The target is a DUF3168 domain-containing protein from Deinococcus.

Target sequence: MSGPYDVLADAYAALLELTERVYLPDQSLPDDETPLIRLDLIGWTDRARYGSASALTRIQVSVWANSLDAAISLHQQARERLVGLRYRPDGGGQLSDPDTKQFGWRADYRR

Starting nanobody, numbered sequentially along the chain: DVQLQASGGGSVQAGGSLRLSCVASQNLLDFNYTGWYRQVPGSQRERVALIVFNSPHYAGSVEGRFTISRDNAKNSIYLQMNNLKPEDSAVYYCRASGDNSYWGQGTQVTVSS

Modelled complex:
């Protein structure tokens, strides 16, 4: 394995099925709204010290849209894709940006 | 500015094969993903196959039939399309995307019954 975002490759590809506006941590978000997805790597754990070969990947998926219903709906579609890739949901919550009047929904996932 | 030149389209009978090529004017490793989209009139462009970093990913409708590959020395990506079906008929566009997104001019694929 591989470059710094290789662990995100399958999630990134899956989210690109929902919208072209999928952003990685090193990309600037656009100022204008309309649905977008941000994909962040928030943790990576190697369990090999006890003989486990598995690594845990923790990601955060944030959706921003011009209404809360749109943000939740798009995030639900994202969740279905990530669960299909064996990610397990690990909490979530509403976000809002009063300056832009955008609505967000954020959830963490681990695999 | 990045230029992408797509070629290899044409007409084939169902069950046939085609190979698309796309040559980029700069290093493909500078992008987060490169690959192929397709569009039929009246629809949005749909994703066909991407190489995301170093990993190939396919739309479900083409998995097992299409193979994407990349030749970094030639700054080229390819789409080998086998067992073509009439529903694969479309204009195929190559794309390279990172901080900016670039598209090729498209190449027509037509599959007859």
């Amino acid at each position: 394995m591989s470059g710094p975002y290789d662990v995100l490759a399958d999630a990134y590809a899956a989210l690109l099925e929902l919208t072209e506006r999928v952003y990685l941590p090193d990309q600037s978000l656009p100022d204008d709204e309309t649905p977008l997805i941000r994909l962040d790597l928030i943790g990576w754990t190697d369990r090999a010290r006890y003989g486990s070969a598995s690594a845990l990947t923790r990601i955060q998926v944030s959706v921003w849209a011009n209404s809360l219903d749109a943000a939740i709906s798009l995030h639900q579609q994202a969740r279905e894709r990530l669960v299909g890739l064996r990610y397990r949901p690990d909490g979530g919550g509403q976000l809002s940006d009063p300056d832009t009047k955008q609505f967000g929904w954020r959830a963490d996932y681990r695999r | 500015d990045v230029q992408l030149q797509a070629s290899g389209g044409g007409s084939v009978q169902a069950g046939g094969s085609l190979r698309l090529s796309c040559v980029a004017s700069q290093n493909l490793l500078d992008f987060n993903y490169t690959g192929w989209y397709r569009q039929v009139p009246g629809s949005q462009r749909e994703r066909v196959a991407l190489i995301v970093f170093n990993s190939p990913h396919y739309a479900g409708s083409v998995e097992g039939r299409f193979t994407i590959s990349r030749d970094n020395a030639k700054n080229s990506i390819y789409l080998q399309m086998n067992n073509l079906k009439p529903e694969d008929s479309a204009v195929y566009y190559c794309r390279a995307s990172g901080d900016n997104s670039y598209w090729g001019q498209g190449t027509q694929v037509t599959v007859s019954s």

All structures and effects here are computational, so each outcome is a prediction rather than an assay result.

What does S55V+S97R do to the binding strength of this nanobody?

Result: Predicted binding strength decreases. In CDR2, V55 rests against the target's A9, which serine only grazed. In CDR3, R97 gains a hydrogen bond to the backbone of the target's E20. The binder's V52 loses the target's A13, but the contacts do not clearly explain the decline. The starting design remains the parent sequence.

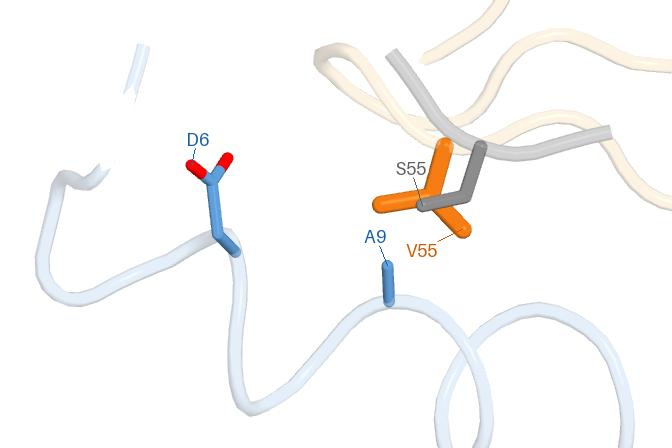
S55V near the target's D6 and A9, with the old side chain gray, the new one orange and target residues blue. These views use one predicted model apiece and draw its polar contacts as dashes; the discussion ignores those that don't recur across predictions.

In which direction does N54S+D99N shift affinity for the target?

Result: Neither direction; predicted affinity is about the same. S54 in CDR2 turns a faint contact with the target's D6 into a hydrogen bond, while CDR3 position 99 still only brushes the target's Q27. The binder's V52 again loses the target's A13, perhaps offsetting the gain. Neither mutation is kept.

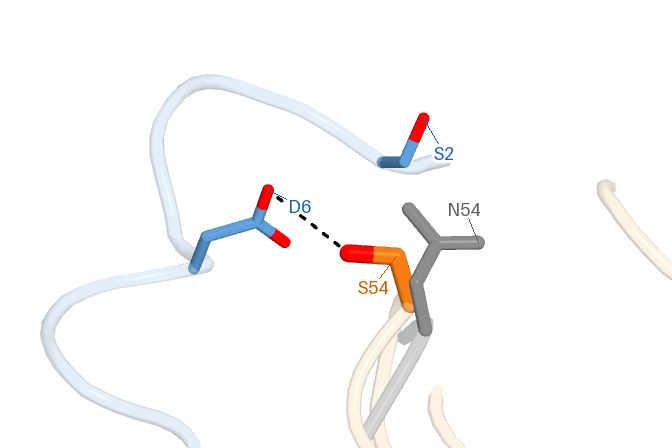
N54S with the target's S2 and D6.

Is N54S+H57L+S97R beneficial, detrimental or neutral?

Result: Strongly detrimental in the prediction. The variant cannot be placed reliably on the target, so there are no new contacts to read. It replaces the CDR2 histidine that lay against the target's D10 and A13, but no single mutation can be blamed.

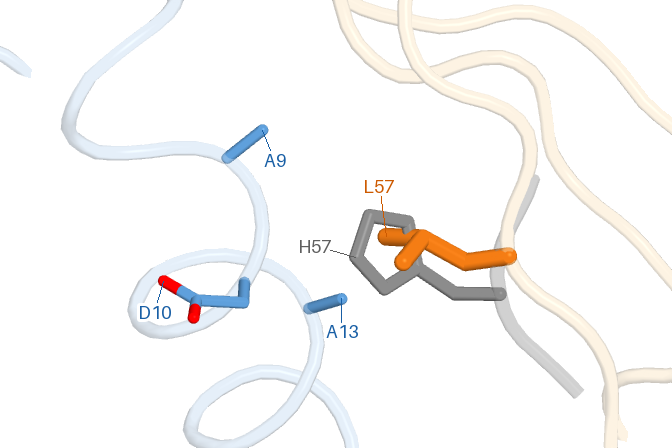
H57L with the target's A9, D10 and A13.

How does L50V+F53L affect binding strength?

Result: Predicted binding strength falls sharply, and no dependable binding mode emerges. Both positions are in CDR2. L50 only skims the target's L16, whereas F53 nestles among the target's Y5, D6, A9, Y12 and L24. Leucine may be too small to replace that ring, though L50V could also contribute.

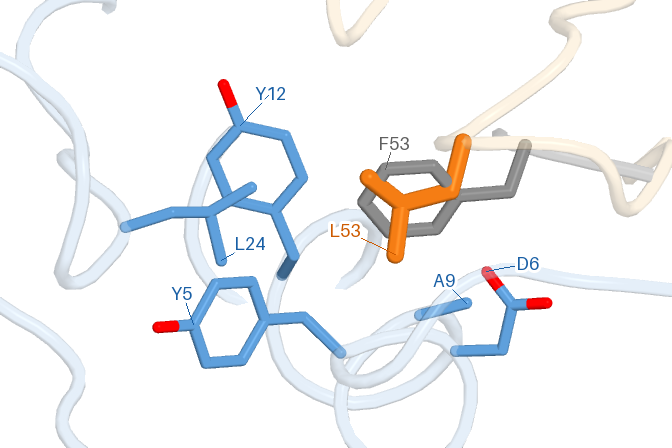
F53L with the target's Y5, D6, A9, Y12 and L24.

Which way does N54S+S55V+H57L move affinity?

Result: Upward; predicted affinity rises. S54 hydrogen-bonds to the target's D6 through both side chain and backbone. V55 covers the target's D6 and A9, and L57 moves from the histidine's D10 and A13 contacts to A9. The binder's D99 gains a hydrogen bond to the target's Q27, while its V52 lets go of A13.

Alanine leaves room on a helix surface for nonpolar partners, which plausibly suits valine and leucine. Each mutation has already appeared in an unsuccessful variant, so the combination seems to matter. This becomes the parent sequence.

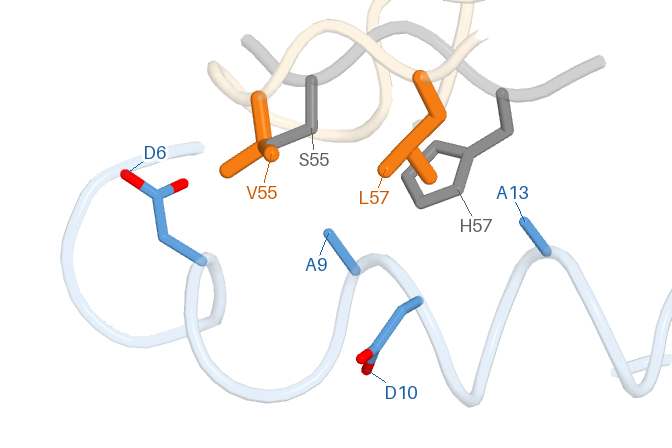
H57L and S55V with the target's D6, A9, D10 and A13.

Which label fits N32Y+G98Y+D99N: beneficial, detrimental or neutral?

Result: Detrimental, as modelled. N32 in CDR1 leaned on the target's Y12 and hydrogen-bonded to it. Tyrosine instead reaches the target's L24 and Q27 and bonds to D26. In CDR3, Y98 makes only glancing contact, and N99 preserves the bond to the target's Q27. The new contacts may not repay the loss of Y12.

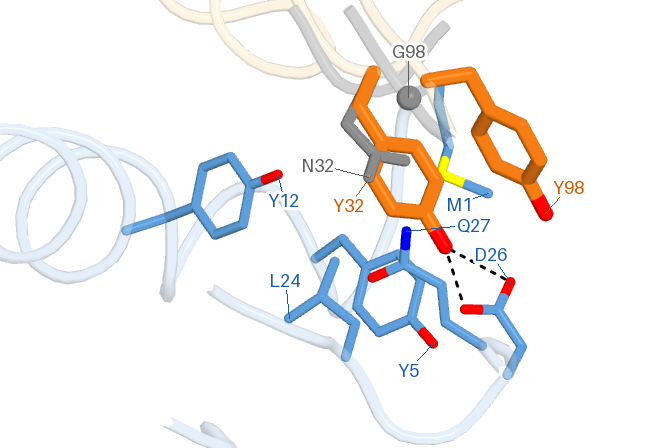
N32Y and G98Y with the target's M1, Y5, Y12, L24, D26 and Q27.

What is the impact of Y33W+V55S on binding strength?

Result: Computed binding strength drops steeply, with no trustworthy placement. Y33 in CDR1 sat against the target's Y12 and L16, where tryptophan may be too bulky. V55S also removes nonpolar contact with the target's D6 and A9, so the cause is unresolved.

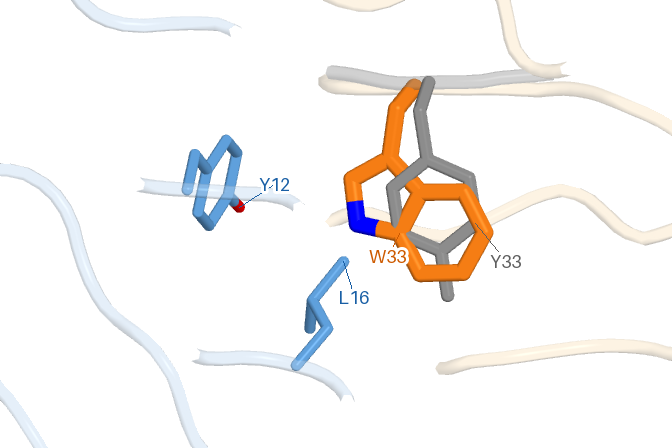
Y33W with the target's Y12 and L16.

Where does S54G+D99P send affinity?

Result: Far downward in the prediction, and the complex becomes uncertain. Glycine lacks the hydroxyl that S54 offered the target's D6. Proline cannot reproduce the side-chain hydrogen bonding of D99, a partner of the target's Q27. Both can also alter a loop's shape.

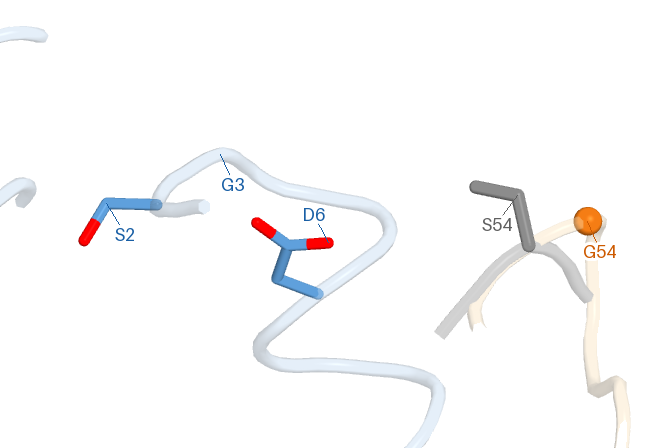
S54G with the target's S2, G3 and D6.

Does N32G+Y33F+V55I count as beneficial, detrimental or neutral?

Result: Predicted to be strongly detrimental, with no convincing docked structure. Y33F and V55I are modest changes at contacts with the target's Y12 and L16, and D6 and A9, respectively. N32G removes an entire side chain that met the target's Y12, making it a reasonable but unproven suspect.

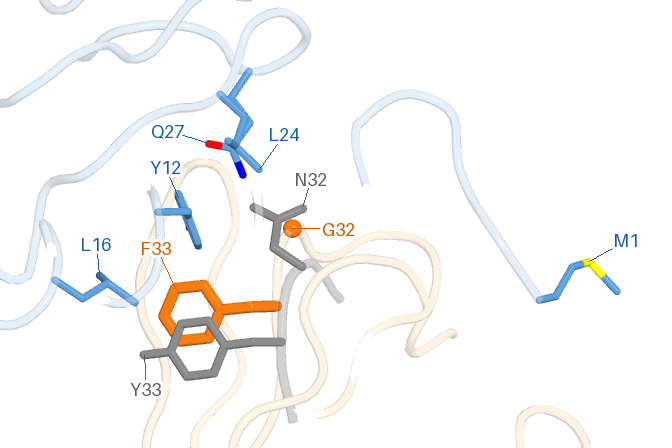
Y33F and N32G with the target's M1, Y12, L16, L24 and Q27.

What happens to binding strength with N32D+F53W+S54G?

Result: Modelled binding strength decreases greatly, and the binder finds no settled position. The variant puts a charge beside the target's Y12, enlarges the ring in the patch around the target's Y5, L8 and L24, and removes the hydroxyl facing its D6. Any of these could be costly.

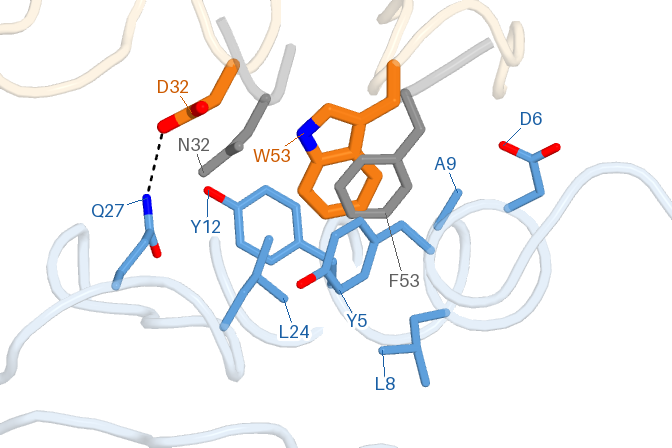
F53W and N32D with the target's Y5, D6, L8, A9, Y12, L24 and Q27.

How does N32R+Y33D+V52L shift affinity?

Result: Steeply downward, by prediction, leaving no reliable interface to inspect. All three original residues touch the target's Y12, with Y33 also meeting its L16 and V52 its A9. Charged side chains may be poorly suited to this largely nonpolar surface, and leucine may crowd it.

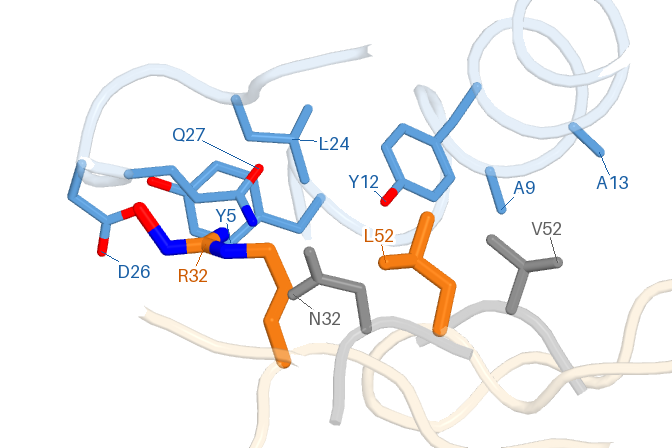
N32R and V52L with the target's Y5, A9, Y12, A13, L24, D26 and Q27.

Should Y33L+S97R be labelled beneficial, detrimental or neutral?

Result: Beneficial, according to the prediction. L33 contacts the target's A13, leaving Y12 and L16. R97, where serine had no lasting contact, takes up both, lying along L16 and hydrogen-bonding to Y12. It also forms a salt bridge with the target's E20 and bonds to the backbone of E20 and V22. The binder's S101 gains a bond to E20, while its N32 loses the one to Y12.

S97R appeared in two poorer variants that retained Y33, so the smaller leucine may make room for arginine. This is the new parent sequence.

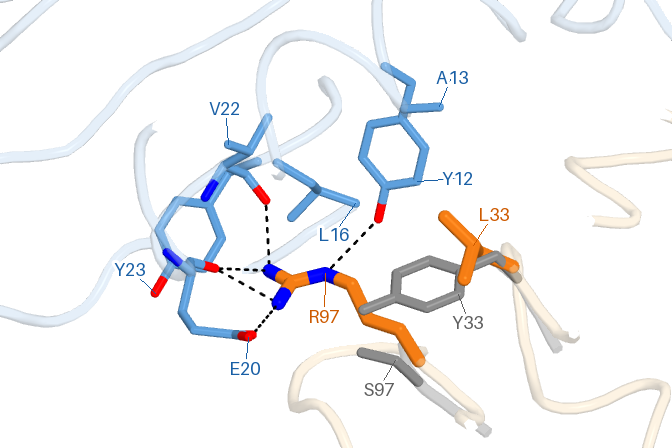
S97R and Y33L with the target's Y12, A13, L16, E20, V22 and Y23.

How does binding strength respond to V55S+R97A?

Result: Predicted binding strength is essentially unaffected. A97 retains the target's L16 but none of arginine's polar contacts. Compensation may come from S55, which hydrogen-bonds to the target's D6, and from the binder's N32, L33 and Y37, which gain interactions with the target's Y12, L16 and E17, respectively. Arginine is therefore dispensable in this combination, though the parent sequence stays as it is.

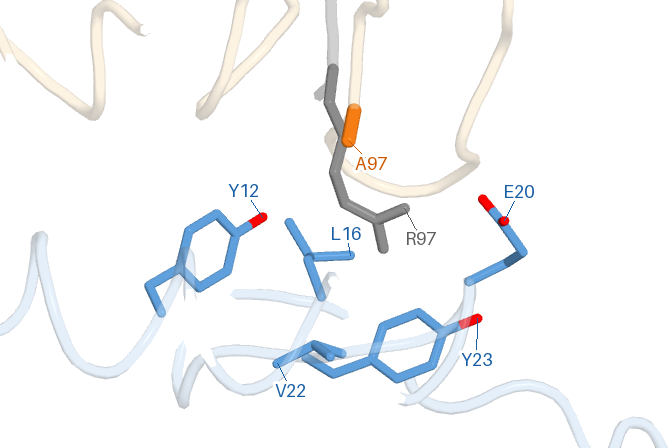
R97A with the target's Y12, L16, E20, V22 and Y23.

In which direction does S54G+R95E+S101T take affinity?

Result: Sharply downward in the model, with no credible binding arrangement. R95 in CDR3 formed a salt bridge with the target's E20, which glutamate would be expected to repel. The variant also alters S101, another partner of that glutamate, and S54, which bonded to the target's M1 and D6.

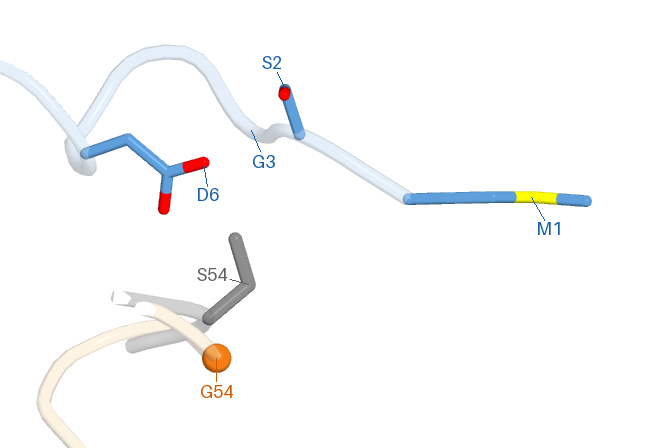
S54G with the target's M1, S2, G3 and D6, the variant overlaid on the parent's pose.

Is N32V+V52W+R97W best called beneficial, detrimental or neutral?

Result: Strongly detrimental as computed, and the binder's position is unresolved. Tryptophans replace the small V52 against the target's A9 and the flexible R97 beside its L16 and E20, while valine replaces N32 at its Y12. Since alanine was tolerated at 97, crowding seems likelier than lost charge alone.

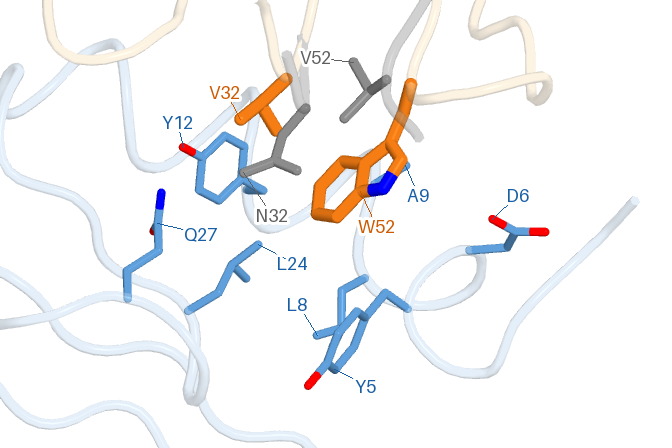
V52W and N32V with the target's Y5, D6, L8, A9, Y12, L24 and Q27.

What effect does T34I+P56I+D99N have on binding strength?

Result: Predicted binding strength increases. N99 settles against the target's Q27 and hydrogen-bonds to the backbone of S28, where aspartate only skirted Y23 and Q27. The framework joins in, with Y37 and R47 meeting the target's E17 and W103 bonding to its E20. The binder's L57 loses the target's A9, and R97 loses its bond to the target's Y12.

Positions 34 in CDR1 and 56 in CDR2 make no stable target contact before or after, so any contribution is probably through loop shape. D99N brought no gain in earlier combinations and cannot take sole credit. All three mutations enter the parent sequence.

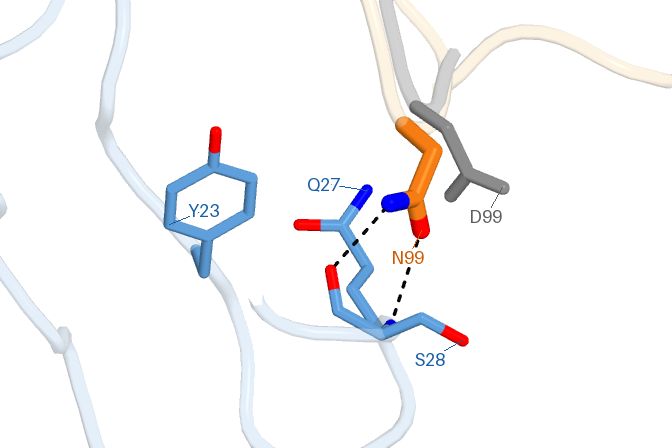
D99N with the target's Y23, Q27 and S28.

Which way does L33M+S54Y push affinity?

Result: Neither way; affinity is predicted to stay about level. M33 touches the target's L16 as well as A13. Y54 spreads over the target's M1, S2, G3 and D6, keeping the backbone bond to D6 but losing the side-chain one. The binder's N32 regains its bond to the target's Y12. The broader contact brings no clear advantage, and neither mutation is retained.

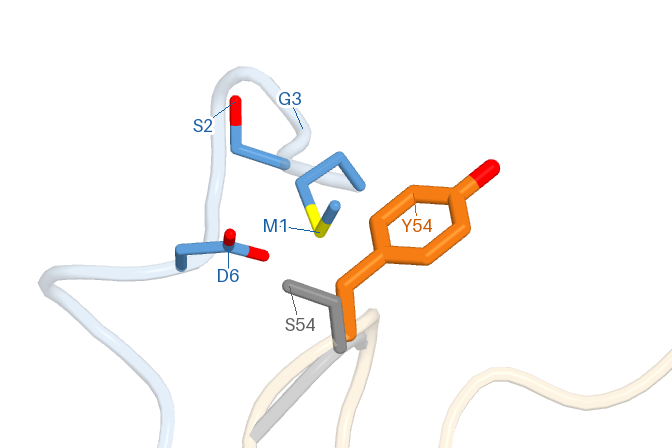
S54Y with the target's M1, S2, G3 and D6.

Which describes L33K+L57K: beneficial, detrimental or neutral?

Result: Severely detrimental in the prediction, with no dependable complex. The leucines lay against the target's A13 and D10, respectively. Lysine might seem a good partner for D10, but partly burying a charge near A13 could be expensive. The two effects cannot be separated.

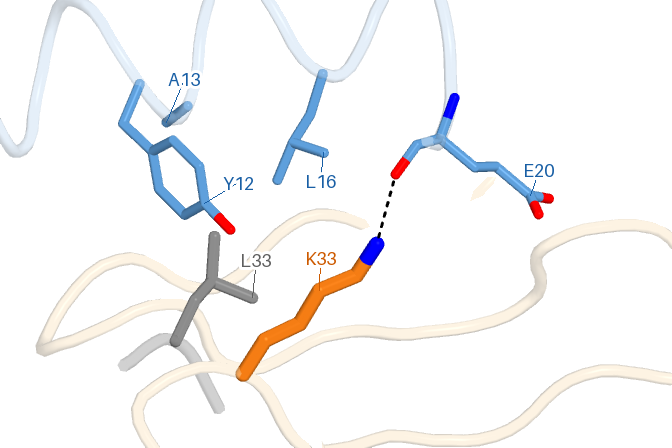
L33K with the target's Y12, A13, L16 and E20.

What does V55Y+R95I+S101N mean for binding strength?

Result: Predicted binding strength decreases greatly. Y55 keeps the target's A9 but loses D6. I95 gives up the salt bridge to the target's E20, and N101 touches E20 without serine's hydrogen bond. The binder's R97 also loses its salt bridge, although it regains a bond to the target's Y12. Its R47 slips off the target's E17, and its N99 loses the bond to S28. Dismantling the polar network around E20 is a plausible main cause.

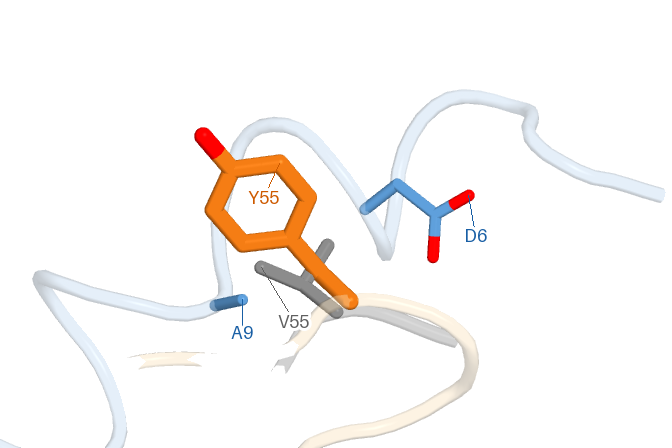
V55Y with the target's D6 and A9.

The best design overall carries Y33L+T34I+N54S+S55V+P56I+H57L+S97R+D99N. It is predicted to bind far better than the start, with a confidently modelled interface.

Final sequence: DVQLQASGGGSVQAGGSLRLSCVASQNLLDFNLIGWYRQVPGSQRERVALIVFSVILYAGSVEGRFTISRDNAKNSIYLQMNNLKPEDSAVYYCRARGNNSYWGQGTQVTVSS

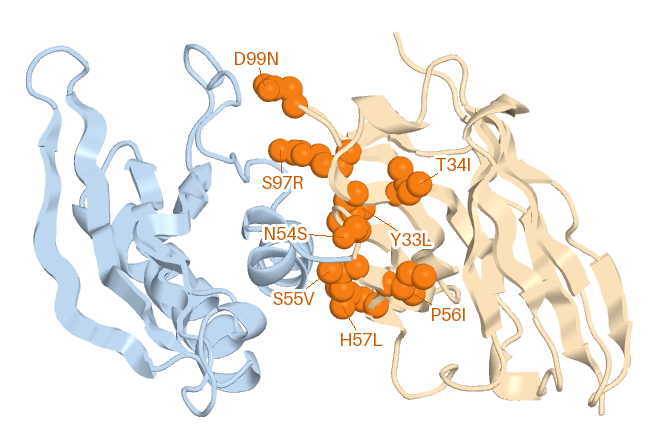
The final complex, with the target pale blue, the binder pale orange and side chains that differ from the start as orange spheres.

The predictions favor a binder that covers the target's helical face with modestly sized, mostly nonpolar side chains. F53 fills the patch formed by the target's Y5, L8, A9, Y12 and L24. V52 and V55 cover the target's A9, L57 its D10 and N32 its Y12. Leucine or methionine at 33 suits the target's A13.

Around that core, the predictions favor polar partners. S54 bonds to the target's D6, although tyrosine is tolerated alongside M33. R95, R97, S101 and W103 surround the target's E20, with R97 replaceable by alanine in one combination. Y37 and R47 meet the target's E17, while G98 and N99 hold its Q27 and S28.

The changes to be wary of are replacing N32, F53 or R95, putting charge at 33, introducing tryptophan at 33, 52 or 97, and using glycine at 54. Each appears only in variants predicted to be worse, but always with other mutations, so these cautions are inferences about combinations.